The target is ADP-ribose pyrophosphatase from Bacillales.

Target sequence: MKHLVKVLVLHNNEIVVIEQFRRSLNRRTIELPGGNLNPGEDVVSAAKRELREETGLVCGTLIGLGEYLNTNGTIKVNFFFTKDILEEREQQLDEDEDILVQRHSVAEAFQYVHTGKWEDVRLAMSLYIARSKRLL

Starting binder sequence: SEEGLLNLLKMVLKSKEERGAAAFLSLLLVDEIVKSNSKRVHKLAKKVVKKFEKEDTPEFKKAKKKIKAL

Predicted structure:
């Protein structure tokens, strides 16, 4: 079973997302920062590490948004929210990673989801869950 | 908006995250779907319900009843 983390960040009143090329889709996507757990790593540690590596953002407190399985139960995803950003550092990308950080207002993020400019269901879910919890 | 709700329902229909997508519908979208007067929204919401008909959480069962009554 593959175990992923995804992090919705509100920093300086902006939603932080990543743009990357996905070979499986043969196109660039807009998604939440995140990735696989390392062996023996807990979900909170993985979320902080992936956020730091992909965006340079060092966060403190994470708030859980939920844990979900994909259709065939082969992938588990833990979702988090944070606005507790302690530092900004440079990305730590592998040589073959092409990850660009984007920042958008909360209003723009919802507009992009509503117009279909952003197509990732995990990103849309995270925005709606966070708003329902009054985190946005 | 009608367009926004249609796009969100399309995302849910395309999703391979069955539990997450069903939760998204049942907890976060169902009230907007029910309040909508759009035949297109209602038709697409019924397709989503059919796709996830095996989901039996209390939240989804409640959402399914509301959408089927449209």
């Amino acid at each position: 079973m593959k175990h992923l983390v995804k992090v919705l960040v509100l920093h300086n009143n902006e939603i932080v997302v990543i743009e990357q090329f996905r070979r499986s889709l043969n196109r660039r996507t807009i998604e939440l920062p995140g990735g696989n757990l390392n062996p023996g790593e807990d979900v909170v540690s993985a979320a902080k590490r992936e956020l730091r590596e992909e965006t340079g953002l060092v966060c403190g407190t994470l708030i859980g948004l939920g844990e979900y399985l994909n259709t065939n139960g082969t992938i588990k995803v833990n979702f988090f929210f944070t606005k507790d950003i302690l530092e900004e550092r440079e990305q730590q990308l592998d040589e073959d990673e092409d990850i660009l950080v984007q920042r958008h207002s909360v209003a723009e993020a919802f507009q992009y989801v509503h117009t279909g400019k952003w197509e990732d269901v995990r990103l849309a879910m995270s925005l709606y869950i966070a708003r329902s919890k009054r985190l946005l | 908006s009608e367009e926004g709700l249609l796009n969100l329902l399309k995302m849910v229909l395309k999703s391979k995250e069955e539990r997450g997508a069903a939760a998204f519908l049942s907890l976060l979208l169902v009230d907007e779907i029910v309040k909508s007067n759009s035949k297109r929204v209602h038709k697409l919401a019924k397709k989503v319900v059919k796709k996830f008909e095996k989901e039996d959480t209390p939240e989804f069962k409640k959402a399914k009843k509301k959408i089927k009554a449209l």

All structures and outcomes here are computed predictions, and none has been tested by experiment.

Weaker or stronger: the binder with L to G at position 8 and R to W at position 19? In the starting design, the first template, L8 rests against the target's V113, H114 and Y128, and R19 against its L69.

Much weaker, by prediction, with no reliable placement on the target. Glycine removes a hydrophobic anchor and tends to loosen helices, which may be the cause, but the two mutations cannot be judged separately.

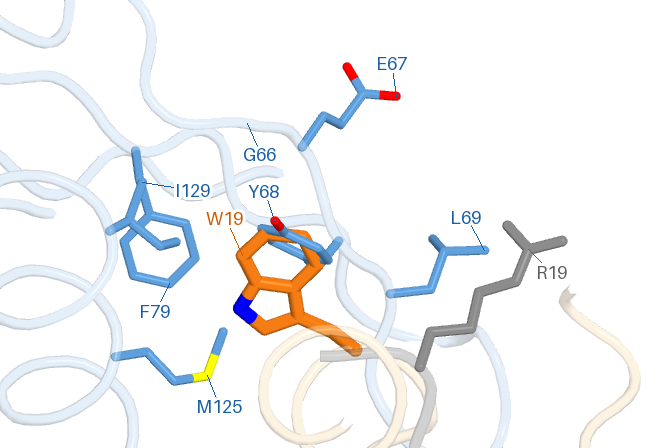
R to W at position 19, laid onto the template's pose near the target's Y68 and L69, with the old side chain gray, the new one orange and target residues blue. Only one of the repeated predictions is pictured each time, with dashes for its possible hydrogen bonds; the text counts only contacts that most of the models share.

Does the variant with M to I at position 11 gain or lose affinity? M11, in the binder's first helix, lies against the target's E119, V121 and A124.

It loses predicted affinity, and its pose is uncertain. Isoleucine is also hydrophobic, but being shorter and branched near the backbone, it may fit less well than flexible methionine.

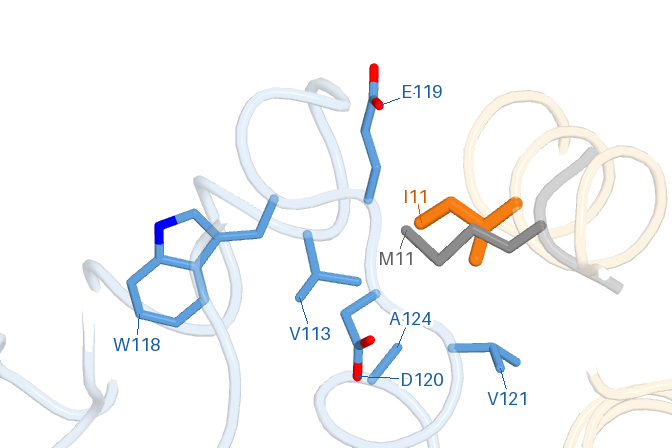
M to I at position 11, with the target's E119, V121 and A124.

Do M to S at position 11 and R to M at position 19 improve binding, or are they a liability? M11 covers the target's E119, V121 and A124, while R19 meets its L69.

The pair is a large predicted liability, leaving no dependable pose. Small, polar serine probably cannot replace methionine's packing, though the change at position 19 may contribute.

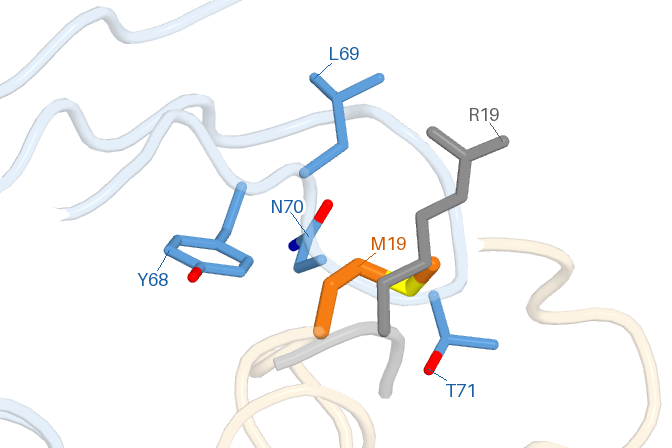
R to M at position 19, with the target's Y68, L69, N70 and T71.

Would M to W at position 11 and G to W at position 20 make the binder better? M11 sits on the target's E119, V121 and A124; G20, in the second helix, only grazes its Y68, L69 and M125.

Probably not; it looks far worse, and no convincing complex emerges. Either bulky ring could crowd the interface, especially where glycine had no side chain to accommodate.

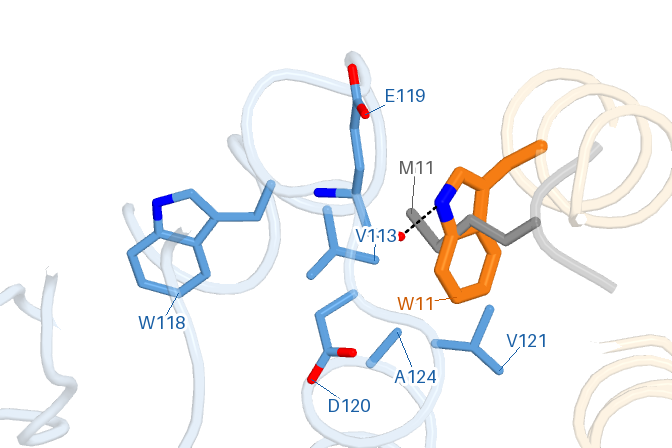
M to W at position 11, with the target's E119, V121 and A124.

Does E to A at position 3 render the binder less effective? E3, early in the first helix, just brushes the target's H114.

Yes, less effective in the prediction, with no trustworthy pose. So faint a contact does not explain the loss.

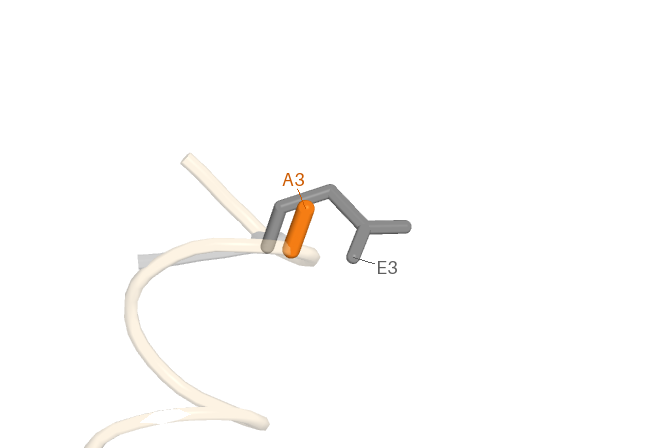
E to A at position 3, with no target residue near enough to draw.

Weaker or stronger: the binder with R to Y at position 19? R19 begins the second helix and leans on the target's L69.

Much stronger, as modelled, and this variant becomes the template. Y19 packs against the target's T71 and hydrogen-bonds to it through its own backbone. The binder's E17 gives up a salt bridge with the target's R122 and forms backbone hydrogen bonds with T71, while the binder's E18 moves from T71 to the target's V121. Tyrosine seems to help seat the loop between the helices.

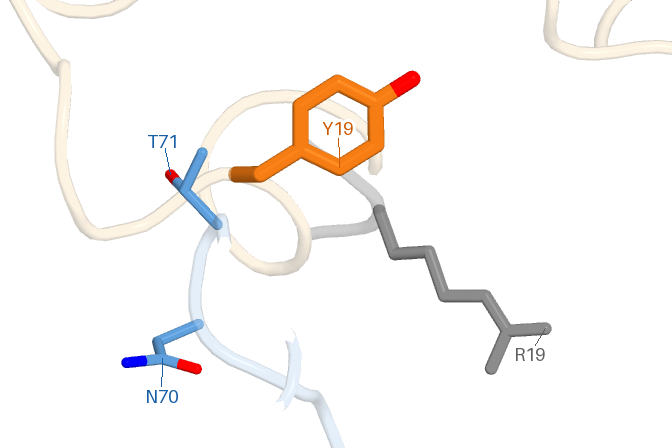
R to Y at position 19 beside the target's N70 and T71, with the old binder laid onto the new pose.

Does the variant with E to D at position 17 and Y to F at position 19 gain or lose affinity? Both binder residues hydrogen-bond to the target's T71 through their backbones, and Y19 also packs against it.

It loses a great deal of predicted affinity. D17 has no lasting contact, F19 turns to the target's L4, I75, V77 and R122, and the binder's K16 loses its own bond to T71. The added hydrophobic packing apparently cannot replace the hold on T71.

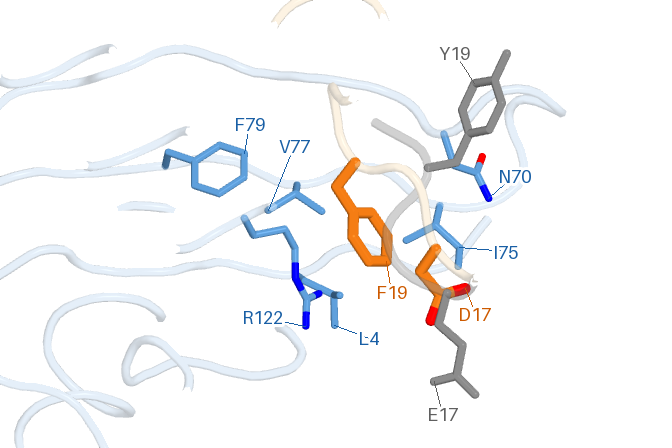
E to D at position 17 and Y to F at position 19, overlaid on the new pose near the target's L4, I75, V77 and R122.

Do A to E at position 21 and L to T at position 25 improve binding, or are they a liability? In the second helix, A21 touches the target's R122 and M125, and L25 its A124, M125 and Y128.

They are a serious liability in the model. The pose shifts, E21 merely skims the target's T71, and T25 makes no consistent contact. This largely hydrophobic surface probably suits nonpolar side chains better, although either mutation could be responsible.

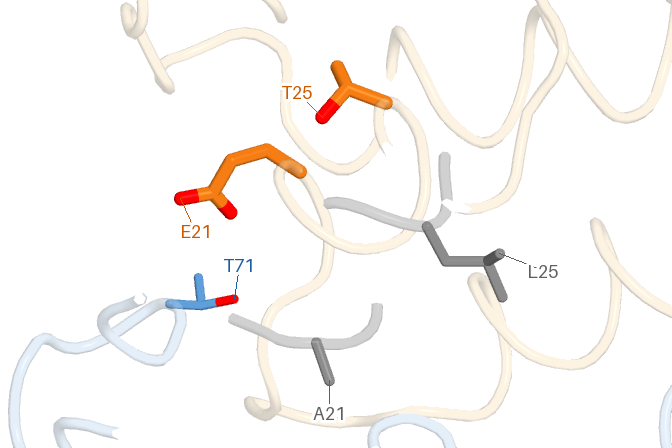
A to E at position 21 and L to T at position 25, overlaid on the new pose with the target's T71.

Would K to T at position 16 and E to D at position 17 make the binder better? Both loop residues use their backbones to hydrogen-bond with the target's T71.

Probably not; the prediction is far worse. The binder shifts, T16 has no stable contact, and D17 forms a salt bridge with the target's R122 instead. Side chains influence a loop's shape, so changing them can plausibly break even backbone bonds.

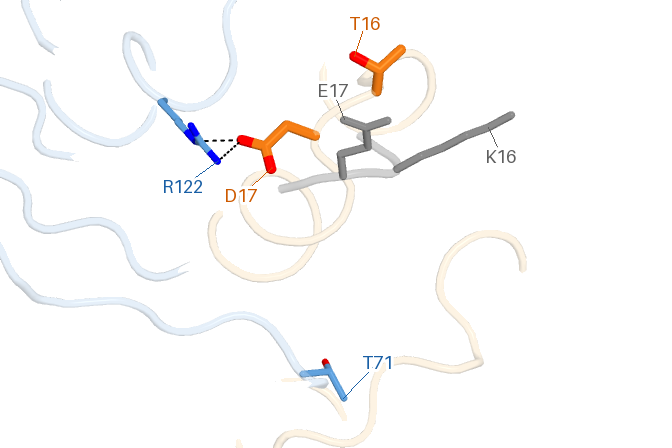
K to T at position 16 and E to D at position 17, with the target's T71 and R122.

Does Y to F at position 19, on its own, render the binder less effective? Y19 lies against the target's T71 and makes a backbone hydrogen bond to it.

Yes, it is predicted to be far less effective. F19 settles on the target's R122, and the binder's K16 and E17 also let go of T71. Only a hydroxyl has been removed, so that group seems to influence where the ring sits. The effect may be indirect, since the bond from Y19 to T71 uses its backbone.

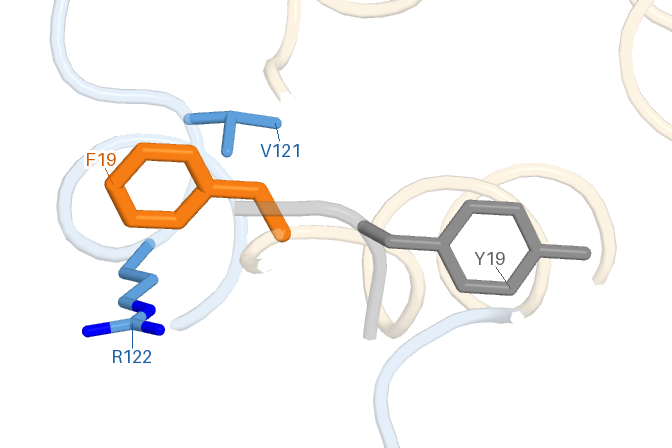
Y to F at position 19, overlaid on the new pose with the target's V121 and R122.

Weaker or stronger: the binder with E to R at position 32? E32, farther along the second helix, forms a salt bridge with the target's R131.

Much weaker, according to the model. R32 hydrogen-bonds to the target's Y128 but puts a positive charge beside R131, and the distant loop loses bonds to the target's T71. Trading attraction for repulsion is the likely cause.

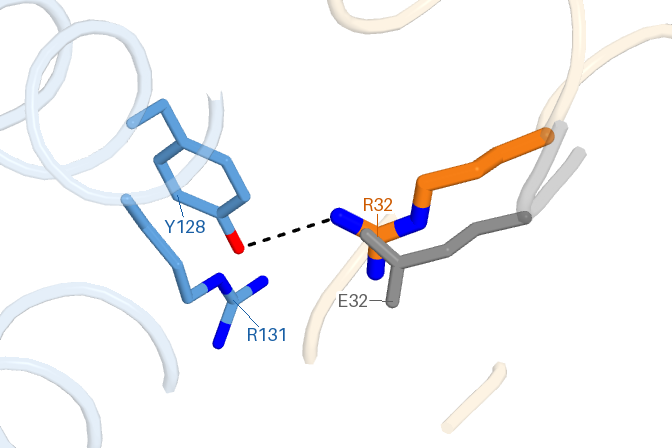
E to R at position 32, with the target's Y128 and R131.

Does the variant with L to Y at position 28 gain or lose affinity? L28, in the second helix, nestles against the target's Y128 and I129.

Its computed affinity falls sharply. Y28 keeps both partners and reaches the target's S132, but the pose shifts and the binder's K16 and E17 lose their bonds to the target's T71. The larger ring may lever the binder out of place.

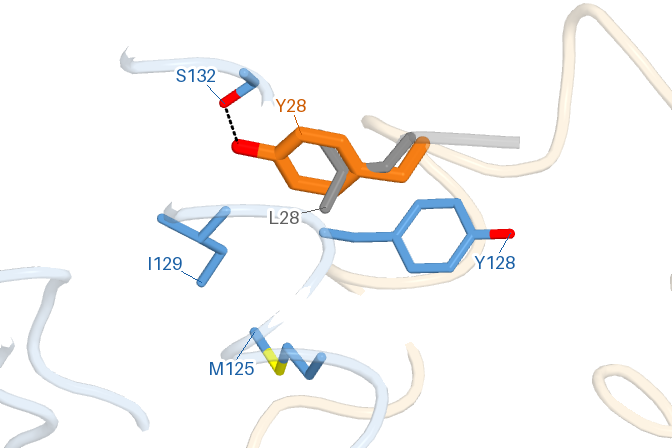
L to Y at position 28, with the target's M125, Y128, I129 and S132.

Do F to D at position 24 and E to Y at position 32 improve binding, or are they a liability? F24, in the second helix, covers the target's Y68, M125 and I129, and E32 pairs with its R131.

They are a major predicted liability, and no credible pose remains. A short, charged side chain on a hydrophobic patch and a lost salt bridge could each be costly.

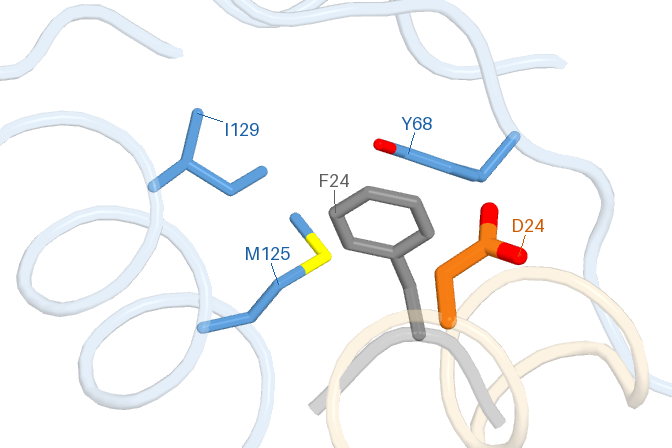
F to D at position 24, laid onto the template's pose with the target's Y68, M125 and I129.

Would G to S at position 4 and N to M at position 7 make the binder better? In the first helix, G4 hardly reaches the target's H114, while N7 packs against H114 and hydrogen-bonds to its backbone.

Probably not; it looks far worse. S4 touches the target's H114, and M7 spreads over H114, T115 and G116. Methionine cannot reproduce asparagine's hydrogen bond, which may matter more than the added packing, though serine could share the blame.

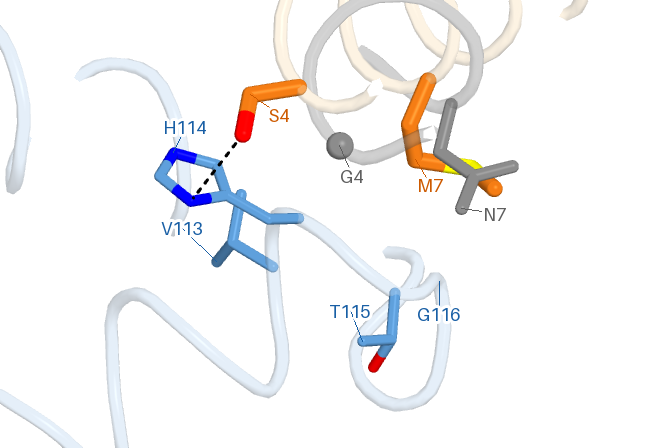
G to S at position 4 and N to M at position 7, with the target's H114, T115 and G116.

Does F to L at position 24 render the binder less effective? F24 spans the target's Y68, M125 and I129.

Yes, far less effective, as computed. L24 keeps Y68 and I129 but misses M125, and the binder's K16 and E18 lose target contacts. Hydrophobicity alone seems insufficient here; reaching M125 may matter.

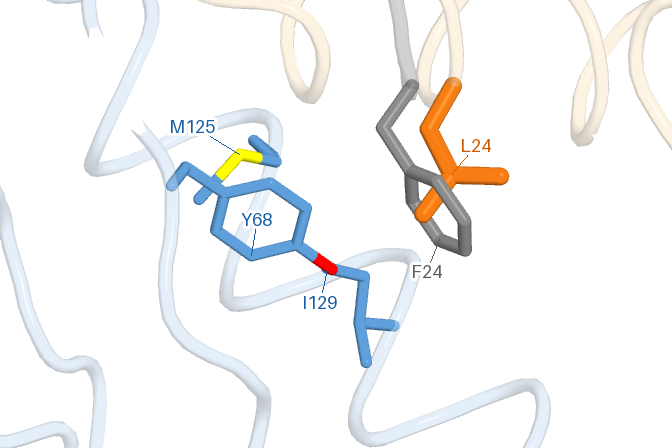
F to L at position 24, with the target's Y68, M125 and I129.

Weaker or stronger: the binder with M to I at position 11, now in the template carrying Y19? M11 still contacts the target's E119, V121 and A124.

Weaker again, by prediction. I11 retains E119 and V121 but loses A124, supporting the idea that methionine's length is useful.

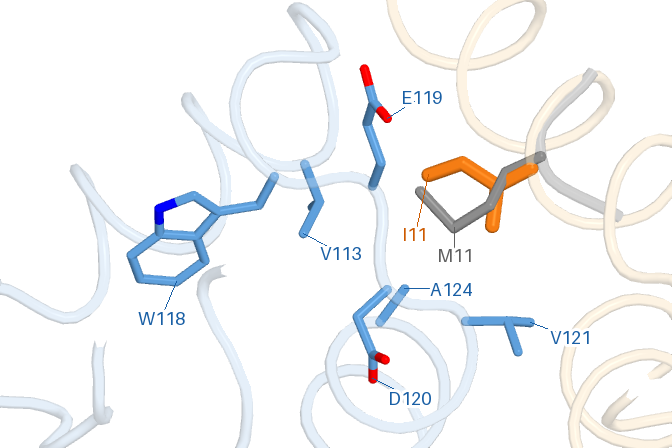
M to I at position 11, with the target's E119, V121 and A124.

Does the variant with E to D at position 18 and F to Q at position 24 gain or lose affinity? The loop's E18 touches the target's V121 and R122 and forms a salt bridge with R122; F24 rests on the target's Y68, M125 and I129.

It gains predicted affinity and becomes the template. D18 keeps the same contacts with a shorter side chain, while Q24 keeps Y68 and M125 and releases I129. A less floppy salt bridge might help, and glutamine preserves the M125 contact that leucine missed. Still, the contacts do not clearly explain the gain, and neither mutation is tested alone.

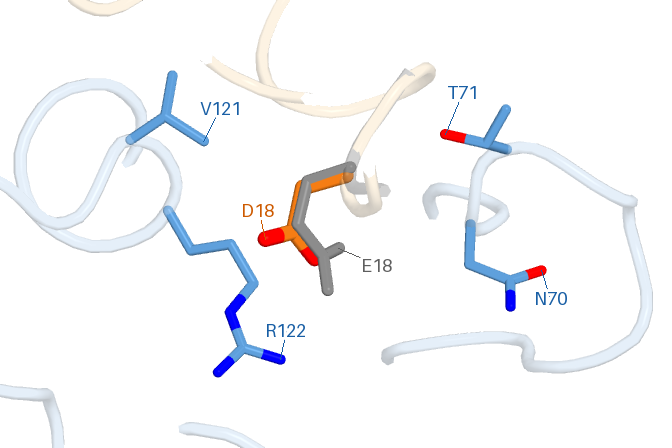
E to D at position 18, with the target's T71, V121 and R122.

That variant is the best design overall. It carries E to D at position 18, R to Y at position 19 and F to Q at position 24, and is predicted to bind far better than the start, with a confidently modelled interface.

Final binder sequence: SEEGLLNLLKMVLKSKEDYGAAAQLSLLLVDEIVKSNSKRVHKLAKKVVKKFEKEDTPEFKKAKKKIKAL

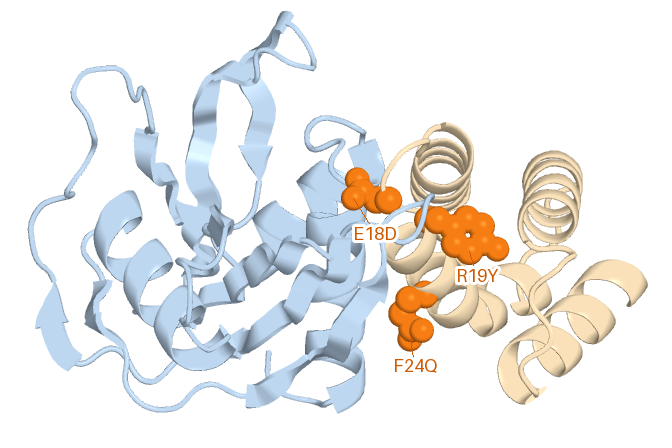
The whole final complex, with the target pale blue, the binder pale orange and the side chains that differ from the start as orange spheres.

What does this target want from a binder? The predictions favor a loop held against the target's T71 by backbone hydrogen bonds from binder positions 16, 17 and 19, with tyrosine at 19 and an acidic residue at 18 facing the target's R122. The binder's G20 adds a backbone bond to the target's L69.

In the first helix, they favor hydrogen-bonding N7 at the target's H114, hydrophobic L8 beside it, and long, flexible M11 reaching the target's A124. In the second, they favor nonpolar A21, L25, L28 and L29 along the target helix bearing M125 and Y128. Position 24 appears to need contact with the target's Y68 and M125, which phenylalanine and glutamine both provide. Some of these preferences rest on paired mutations or on contacts alone.

The predictions argue against isoleucine at binder position 11, phenylalanine at 19, leucine at 24, a bulky ring at 28 and a positive charge at 32 near the target's R131. In these models, extra packing does not pay when it loosens the loop's hold on T71.